The target was a RapZ C-terminal domain-containing protein from Prevotella, possibly just one domain of it.

Target sequence: MFDCRSTHNPGRYEPYKKLTGLDEPVIRFLEDDGEILTFLDSVYKLADAHVRRYIQRGFTSLMFCFGCTGGQHRSVYSAQHLAEHINKKFGIEVHIIHREQNITQTLEALK

Its site included two strands, around F64 and I97, and a helical face running from F39 to R57. The starting design, an 85-residue minibinder, paired its first strand with those target strands and laid a helix against that face.

Starting sequence: QYYWDYVNLNRDEDGRPVPPTLDAGNGEALFIDPDAPGIVVFVPDEDEVESEAEREAVAAMREAVREIRERRPDIEIEVITRYAS

Folding the sequences together gives this model.
């Protein structure tokens, strides 16, 4: 689990309060600020090692949790992009759960 | 109250997806104190490693933790070594 509160919180700004980390204005804000990208660079290194072990052990159990207050911006963005990173890099099926938005998403295995 | 977003790779014995769970017997769930920035991460003990490739992955986990501590000393990292599973 990764605490996204260490990055800039767009939820403090009125235009972003009703949006989520899946909406382009929030995505643009987070990427222009850049702190979340630096955070995710470190998260990717840790997650890659865990995914490699998961594959070595036969695809049993692995889960990453992102939490923050508000739940709709930084943690949503982080979970979405980690899932896409894993799917693209390792070619495996990944499930994404955005609890507050009641969204479940499947990234299919590549090839 | 905290809102959670999951990246879920949990599978059953037939390879079918299973819902995420935060109990100690299933997976590498992490919990963070909401009043301080932090990471809680599971890093297996070396006596739970079954192959050289797995050992390399565990070593990479430890290196990643060390790098985060160097770059972001304001982020508290708690390493958990084992749940029964």
């Amino acid at each position: 689990m990764f605490d996204c509160r260490s990055t800039h919180n767009p939820g403090r700004y009125e235009p972003y309060k009703k949006l989520t980390g899946l909406d382009e204005p929030v995505i643009r804000f987070l990427e222009d600020d850049g702190e979340i990208l630096t955070f995710l660079d470190s998260v990717y290194k840790l997650a890659d090692a865990h995914v490699r072990r998961y594959i070595q052990r036969g695809f049993t159990s692995l889960m990453f949790c992102f939490g923050c207050t508000g739940g709709q911006h930084r943690s949503v963005y982080s979970a979405q992009h980690l899932a896409e990173h894993i799917n693209k890099k390792f070619g495996i099926e990944v499930h994404i759960i955005h609890r507050e938005q009641n969204i479940t998403q499947t990234l299919e295995a590549l090839k | 109250q905290y809102y959670w977003d999951y990246v879920n790779l949990n599978r059953d014995e037939d390879g079918r997806p299973v819902p995420p769970t935060l109990d100690a017997g299933n997976g590498e769930a992490l919990f963070i104190d909401p009043d301080a920035p932090g990471i809680v991460v599971f890093v297996p003990d070396e006596d739970e490693v079954e192959s050289e490739a797995e050992r390399e992955a565990v070593a990479a986990m430890r290196e990643a933790v060390r790098e985060i501590r160097e770059r972001r000393p304001d982020i508290e990292i708690e390493v958990i070594t084992r749940y029964a599973s």

All structures and binding outcomes here were computed, and would need testing by experiment. Each mutant was compared with the parent sequence, the best design up to that point.

## Mutant 1

Given E50->A + I75->V, the mutant was expected to bind about as well as the parent sequence. Binder E50 had formed a salt bridge with target R57, and alanine still rested against that arginine, so the charge pair seemed dispensable. Binder V75 only grazed target S6.

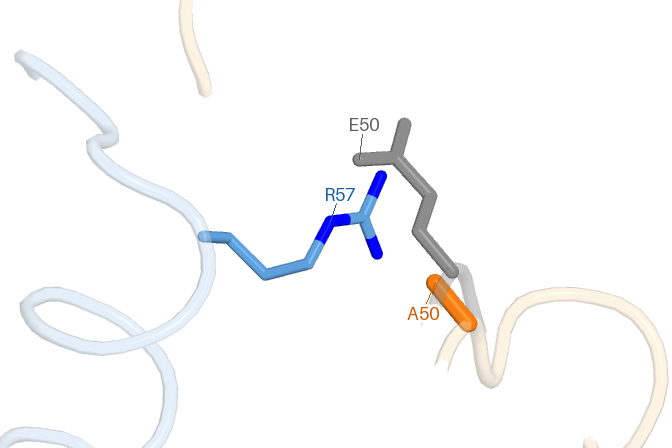
Binder E50->A beside target R57, with old side chains gray, new ones orange and target residues blue in all close-ups. In every panel, a dashed line is a polar contact in that particular model; a bond that most other predictions lack is treated as absent in the text.

## Mutant 2

For S51->T + M61->K, the prediction was much weaker binding, with no reliable pose. Binder S51 had lacked steady contacts, but M61 had packed against target A49, H50 and R53. A lysine there might have been repelled by R53, though neither substitution was tried alone.

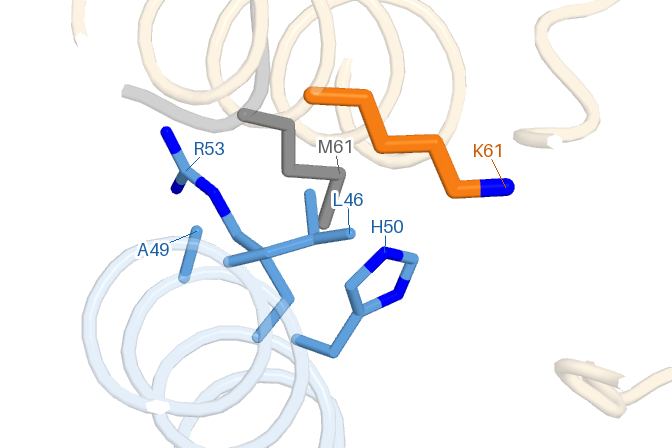
Binder M61->K with target L46, A49, H50 and R53.

## Mutant 3

What E48->A did, basically, was leave predicted binding about as it was. Binder E48 had only brushed target R53 and R57, so alanine probably gave up little by losing touch.

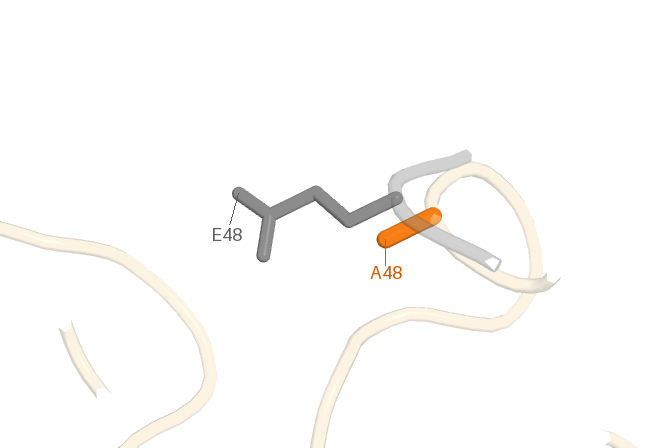
Binder E48->A, with no target residue close enough to draw.

## Mutant 4

Y2->R + A36->D, placed in the parent sequence, shifted predicted binding favorably, and both were carried forward. Binder Y2 had packed on target C68 and T69, and the backbone of binder A36 had hydrogen-bonded to target R5. Neither replacement made steady contact, so the contacts left the gain unexplained.

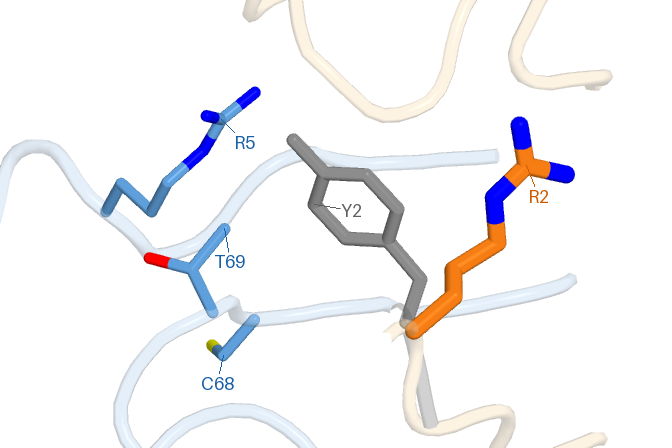
Binder Y2->R with target R5, C68 and T69.

## Mutant 5

Once D74->L was in the sequence, predicted affinity was far lower, and no dependable pose emerged. Binder D74 had made no steady target contact. Perhaps its loop needed a polar residue to hold its shape.

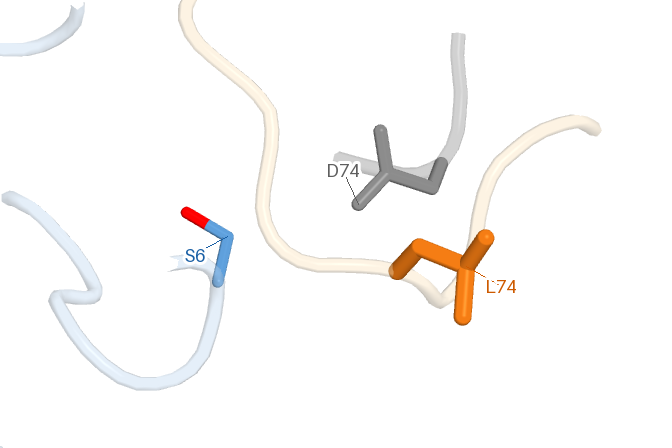
Binder D74->L near target S6, with the mutant laid onto the earlier pose.

## Mutant 6

Given N26->D, the mutant was expected to surpass the parent sequence, and it became the new parent. Binder N26 had grazed target R57, T60 and S61, while aspartate held no steady contact. Meanwhile, binder Y3 moved from target G71 and E100 to C65, F66 and G67. A negative charge may have suited the arginine-rich surface nearby, but no salt bridge confirmed that.

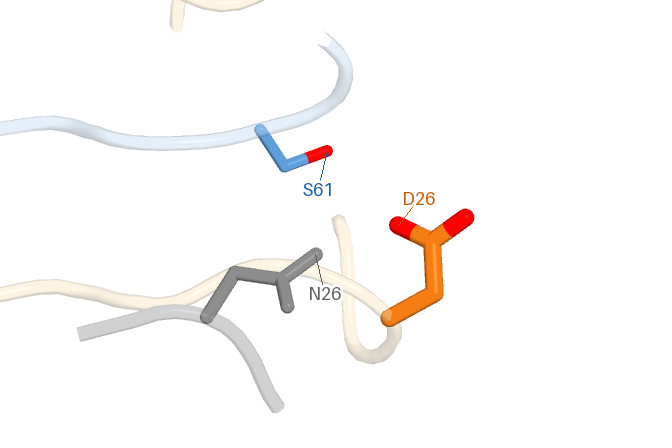
Binder N26->D near target S61, with the old binder laid onto the new pose.

## Mutant 7

For Y6->L + R71->F, the prediction was weaker binding. Binder L6 kept tyrosine's backbone bond to target I97 and its packing on M63, C65 and I97, but no longer reached R99. Binder F71 removed a positive charge near target K45 and packed on T38. Either substitution could have caused the decline.

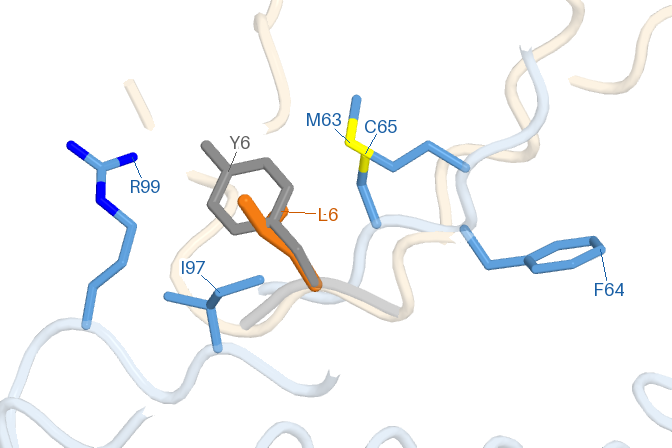
Binder Y6->L with target M63, F64, C65, I97 and R99.

## Mutant 8

What Y6->F + A57->K + V58->F did was sharply reduce predicted binding. Binder F6 kept most of tyrosine's contacts, losing target M63. Binder A57 had fitted against target R53, which the longer, like-charged lysine scarcely met, and binder F58 found no steady partner. The helix substitutions were plausible causes, but were not isolated.

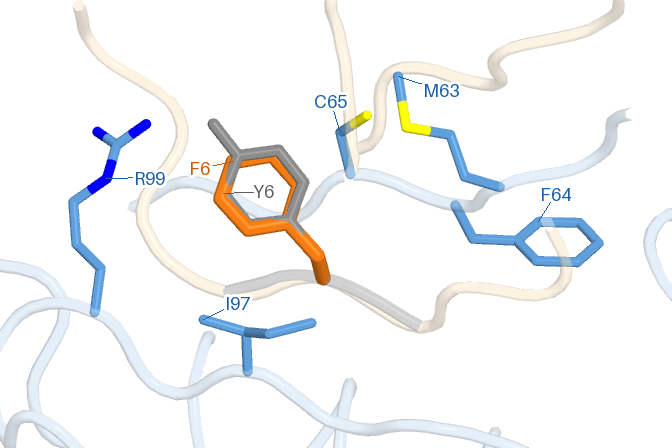
Binder Y6->F with target M63, F64, C65, I97 and R99.

## Mutant 9

D5->N + E28->Y, placed in the parent sequence, shifted predicted binding unfavorably. Binder N5 preserved aspartate's hydrogen bonds to target F66, S75 and H98, though not its packing on H98. Binder Y28 kept the backbone bond to target M63 but lost glutamate's salt bridge to R53. Either lost charge might have mattered.

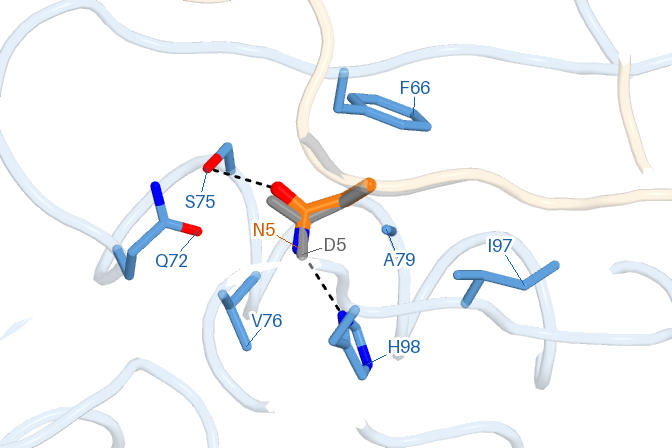
Binder D5->N with target residues including F66, S75, V76 and H98.

## Mutant 10

Once V7->Y + E28->L were in the sequence, predicted affinity was far lower, and the pose shifted. Binder V7 had nestled among target F64, A79, L82 and A83. Tyrosine lay instead on M63, C65, I97 and R99, the former partners of binder Y6, as though a ring too large for the pocket had pushed the strand out of register. Binder L28 also lost the salt bridge to target R53.

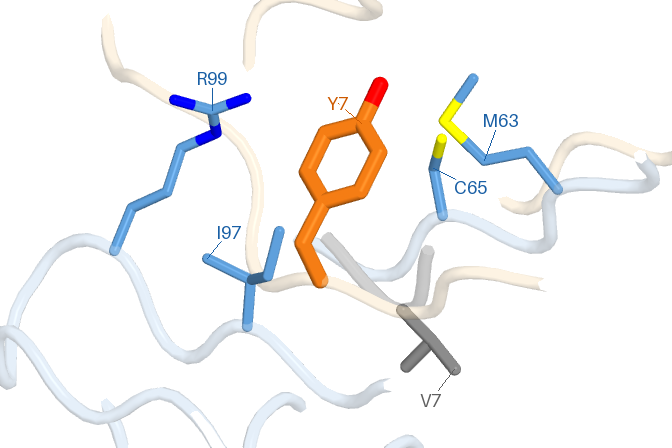
Binder V7->Y with target M63, C65, I97 and R99, the old binder laid onto the new pose.

## Mutant 11

Given N8->Q + N10->A + P34->V, the mutant was expected to outdo the parent sequence, and all three were kept. Binder Q8 retained the backbone bond to target H95, and its longer side chain packed on M63 and hydrogen-bonded to S61. Binder A10 gave up asparagine's bonds to target L62.

Binder V34 kept proline's packing on target F39 and R74, added C68 and S75, and paired with the backbone of G67. Unlike proline, valine has a backbone NH to donate, which may have helped, although the credit belonged to the trio.

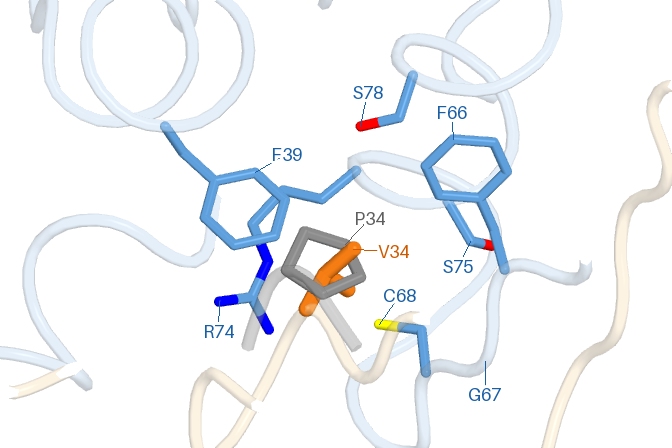
Binder P34->V with target residues including F39, G67, C68, R74 and S75.

## Mutant 12

For Y6->I + A29->Q + E78->P, the prediction was weaker binding. Binder I6 held target I97 and met M63, but lost C65 and R99. Binder Q29 now packed on target C65. Binder position 78 stayed clear of the target, though proline could have disturbed the strand it sat in.

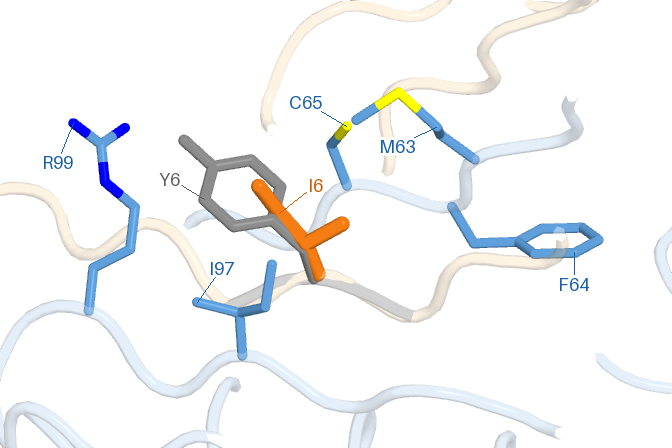
Binder Y6->I with target M63, F64, C65, I97 and R99.

## Mutant 13

What D26->H + E28->L did was reduce predicted binding. In this parent, binder D26 hydrogen-bonded to target T60, whereas histidine only packed on F59. Binder L28 traded the salt bridge with target R53 for packing on F64. The hydrophobic contact apparently could not repay the polar losses.

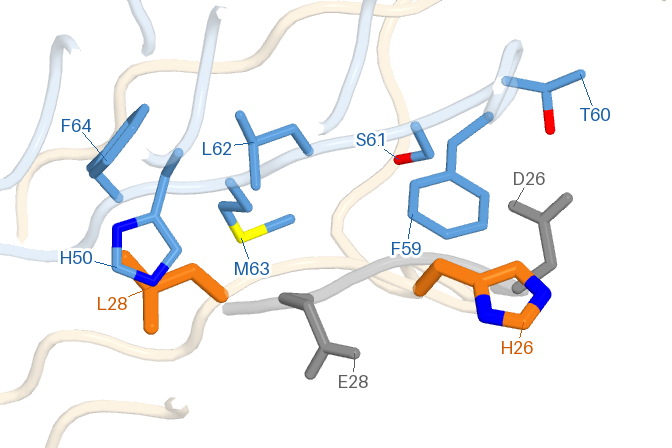
Binder E28->L and D26->H with target residues including F59, T60, M63 and F64.

## Mutant 14

L9->Y + V41->I, placed in the parent sequence, shifted predicted binding far downward. Binder L9 had filled a hydrophobic pocket of target V51, Y54, L62, I92 and V94. Tyrosine kept the backbone bond to L62 but packed only on I92. Binder I41 retained valine's contacts with target L46 and H50, making a poor fit at position 9 the likelier cause.

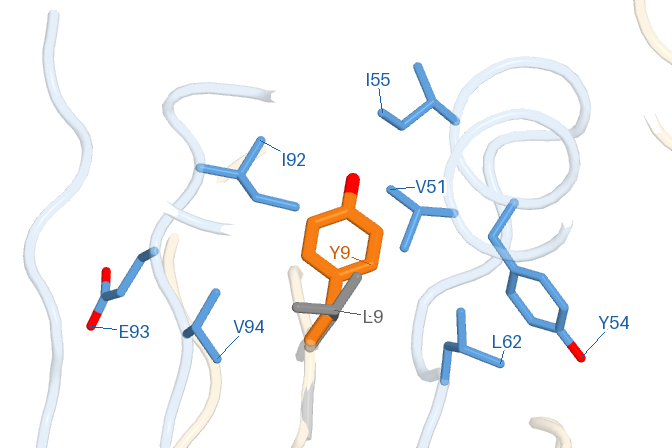
Binder L9->Y with target residues including V51, Y54, L62, I92 and V94.

## Mutant 15

Once L9->I + D36->Y + P44->M were in the sequence, predicted affinity was far lower, and the binder sat differently. Binder I9, branching closer to the backbone than leucine, lost target V51 and V94 while gaining I86. Binder Y36 lost the salt bridge that D36 had by then formed with target R5, and binder M44 lost proline's packing on target R53. No single cause could be separated.

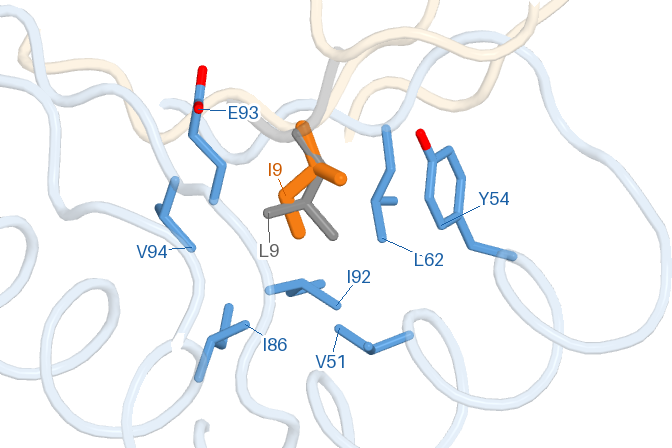
Binder L9->I with target residues including V51, Y54, L62, I86 and V94.

## Mutant 16

Given T21->S, the mutant was expected to fall short of the parent sequence. Binder T21 had no steady contact, and serine just skimmed target M63. Binder D23 lost its bond to target S61, and binder D26 left target F59, so threonine may have been steadying their loop.

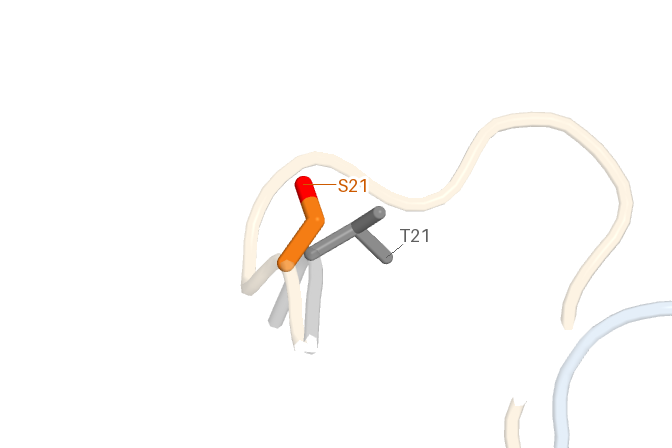
Binder T21->S, with no target residue close enough to draw.

## Mutant 17

For Y6->I alone, the prediction was roughly unchanged binding. Binder I6 lost target R99 but kept its packing on C65 and I97 and the backbone bond to I97. The ring therefore seemed optional, suggesting that the decline in mutant 12 involved its other substitutions.

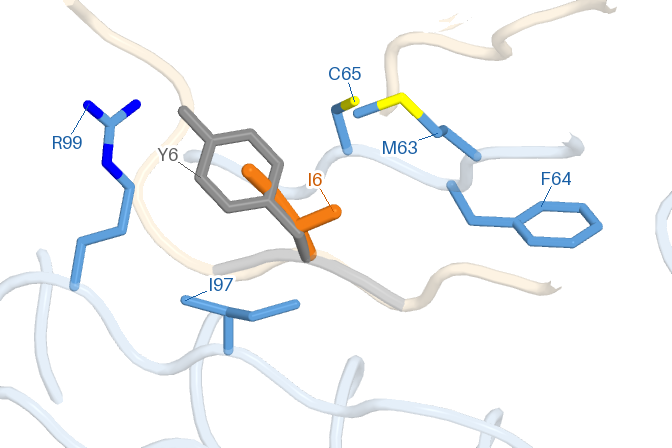
Binder Y6->I with target M63, F64, C65, I97 and R99.

## Mutant 18

What V7->F + D26->H + E28->Y did was greatly reduce predicted binding. Binder F7 stayed in valine's pocket and additionally reached target L82, I86, V94 and I96, which may have meant crowding. Binder H26 lost target F59 and T60, and binder Y28 packed on target M63 but lost its backbone bond there and the R53 salt bridge. The extra packing did not rescue the combination.

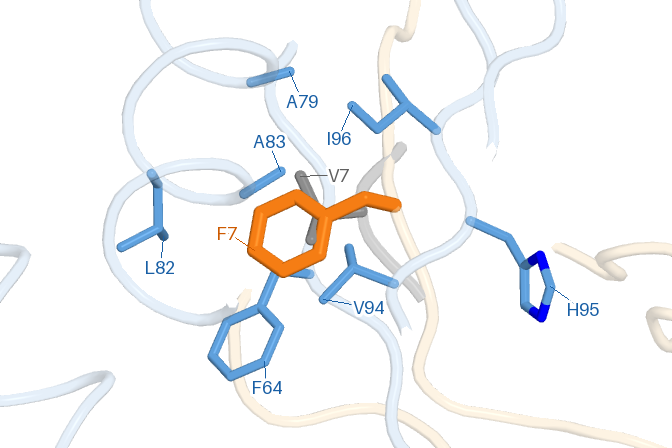
Binder V7->F with target residues including F64, A79, L82, A83, V94 and I96.

## What the predictions favored

The best design was mutant 11, carrying Y2->R + N8->Q + N10->A + N26->D + P34->V + A36->D. It had a confidently modelled interface and was predicted to bind far better than the starting design.

Final sequence: QRYWDYVQLARDEDGRPVPPTLDAGDGEALFIDVDDPGIVVFVPDEDEVESEAEREAVAAMREAVREIRERRPDIEIEVITRYAS

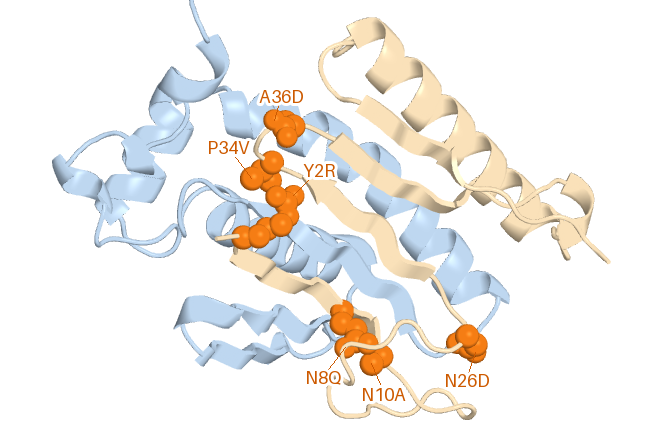
The final complex, with the target pale blue, the binder pale orange and substituted side chains as orange spheres.

The predictions favored binder strands paired with the target's backbone, the first carrying a small hydrophobe at position 7 against target F64, A79 and A83, and leucine at 9 in the pocket by target Y54 and L62. Binder position 6 accepted tyrosine or isoleucine. Glutamine at 8, alanine at 10 and valine at 34 were favored as a set.

Around that core, the models preferred acidic binder residues: D26 by target T60, E28 by target R53 and D36 by target R5, with only D26 supported by a lone substitution. Binder E48 and E50 were each replaceable when tested. On the helix, uncharged A57 and M61 suited the surface around target R53.

The things to avoid, mostly inferred from combined substitutions, were aromatic rings at binder positions 7 and 9, lysine at 57 or 61, and loss of the acid at 28. The predictions also favored keeping binder T21 and D74, even though neither had held a steady target contact when it was replaced.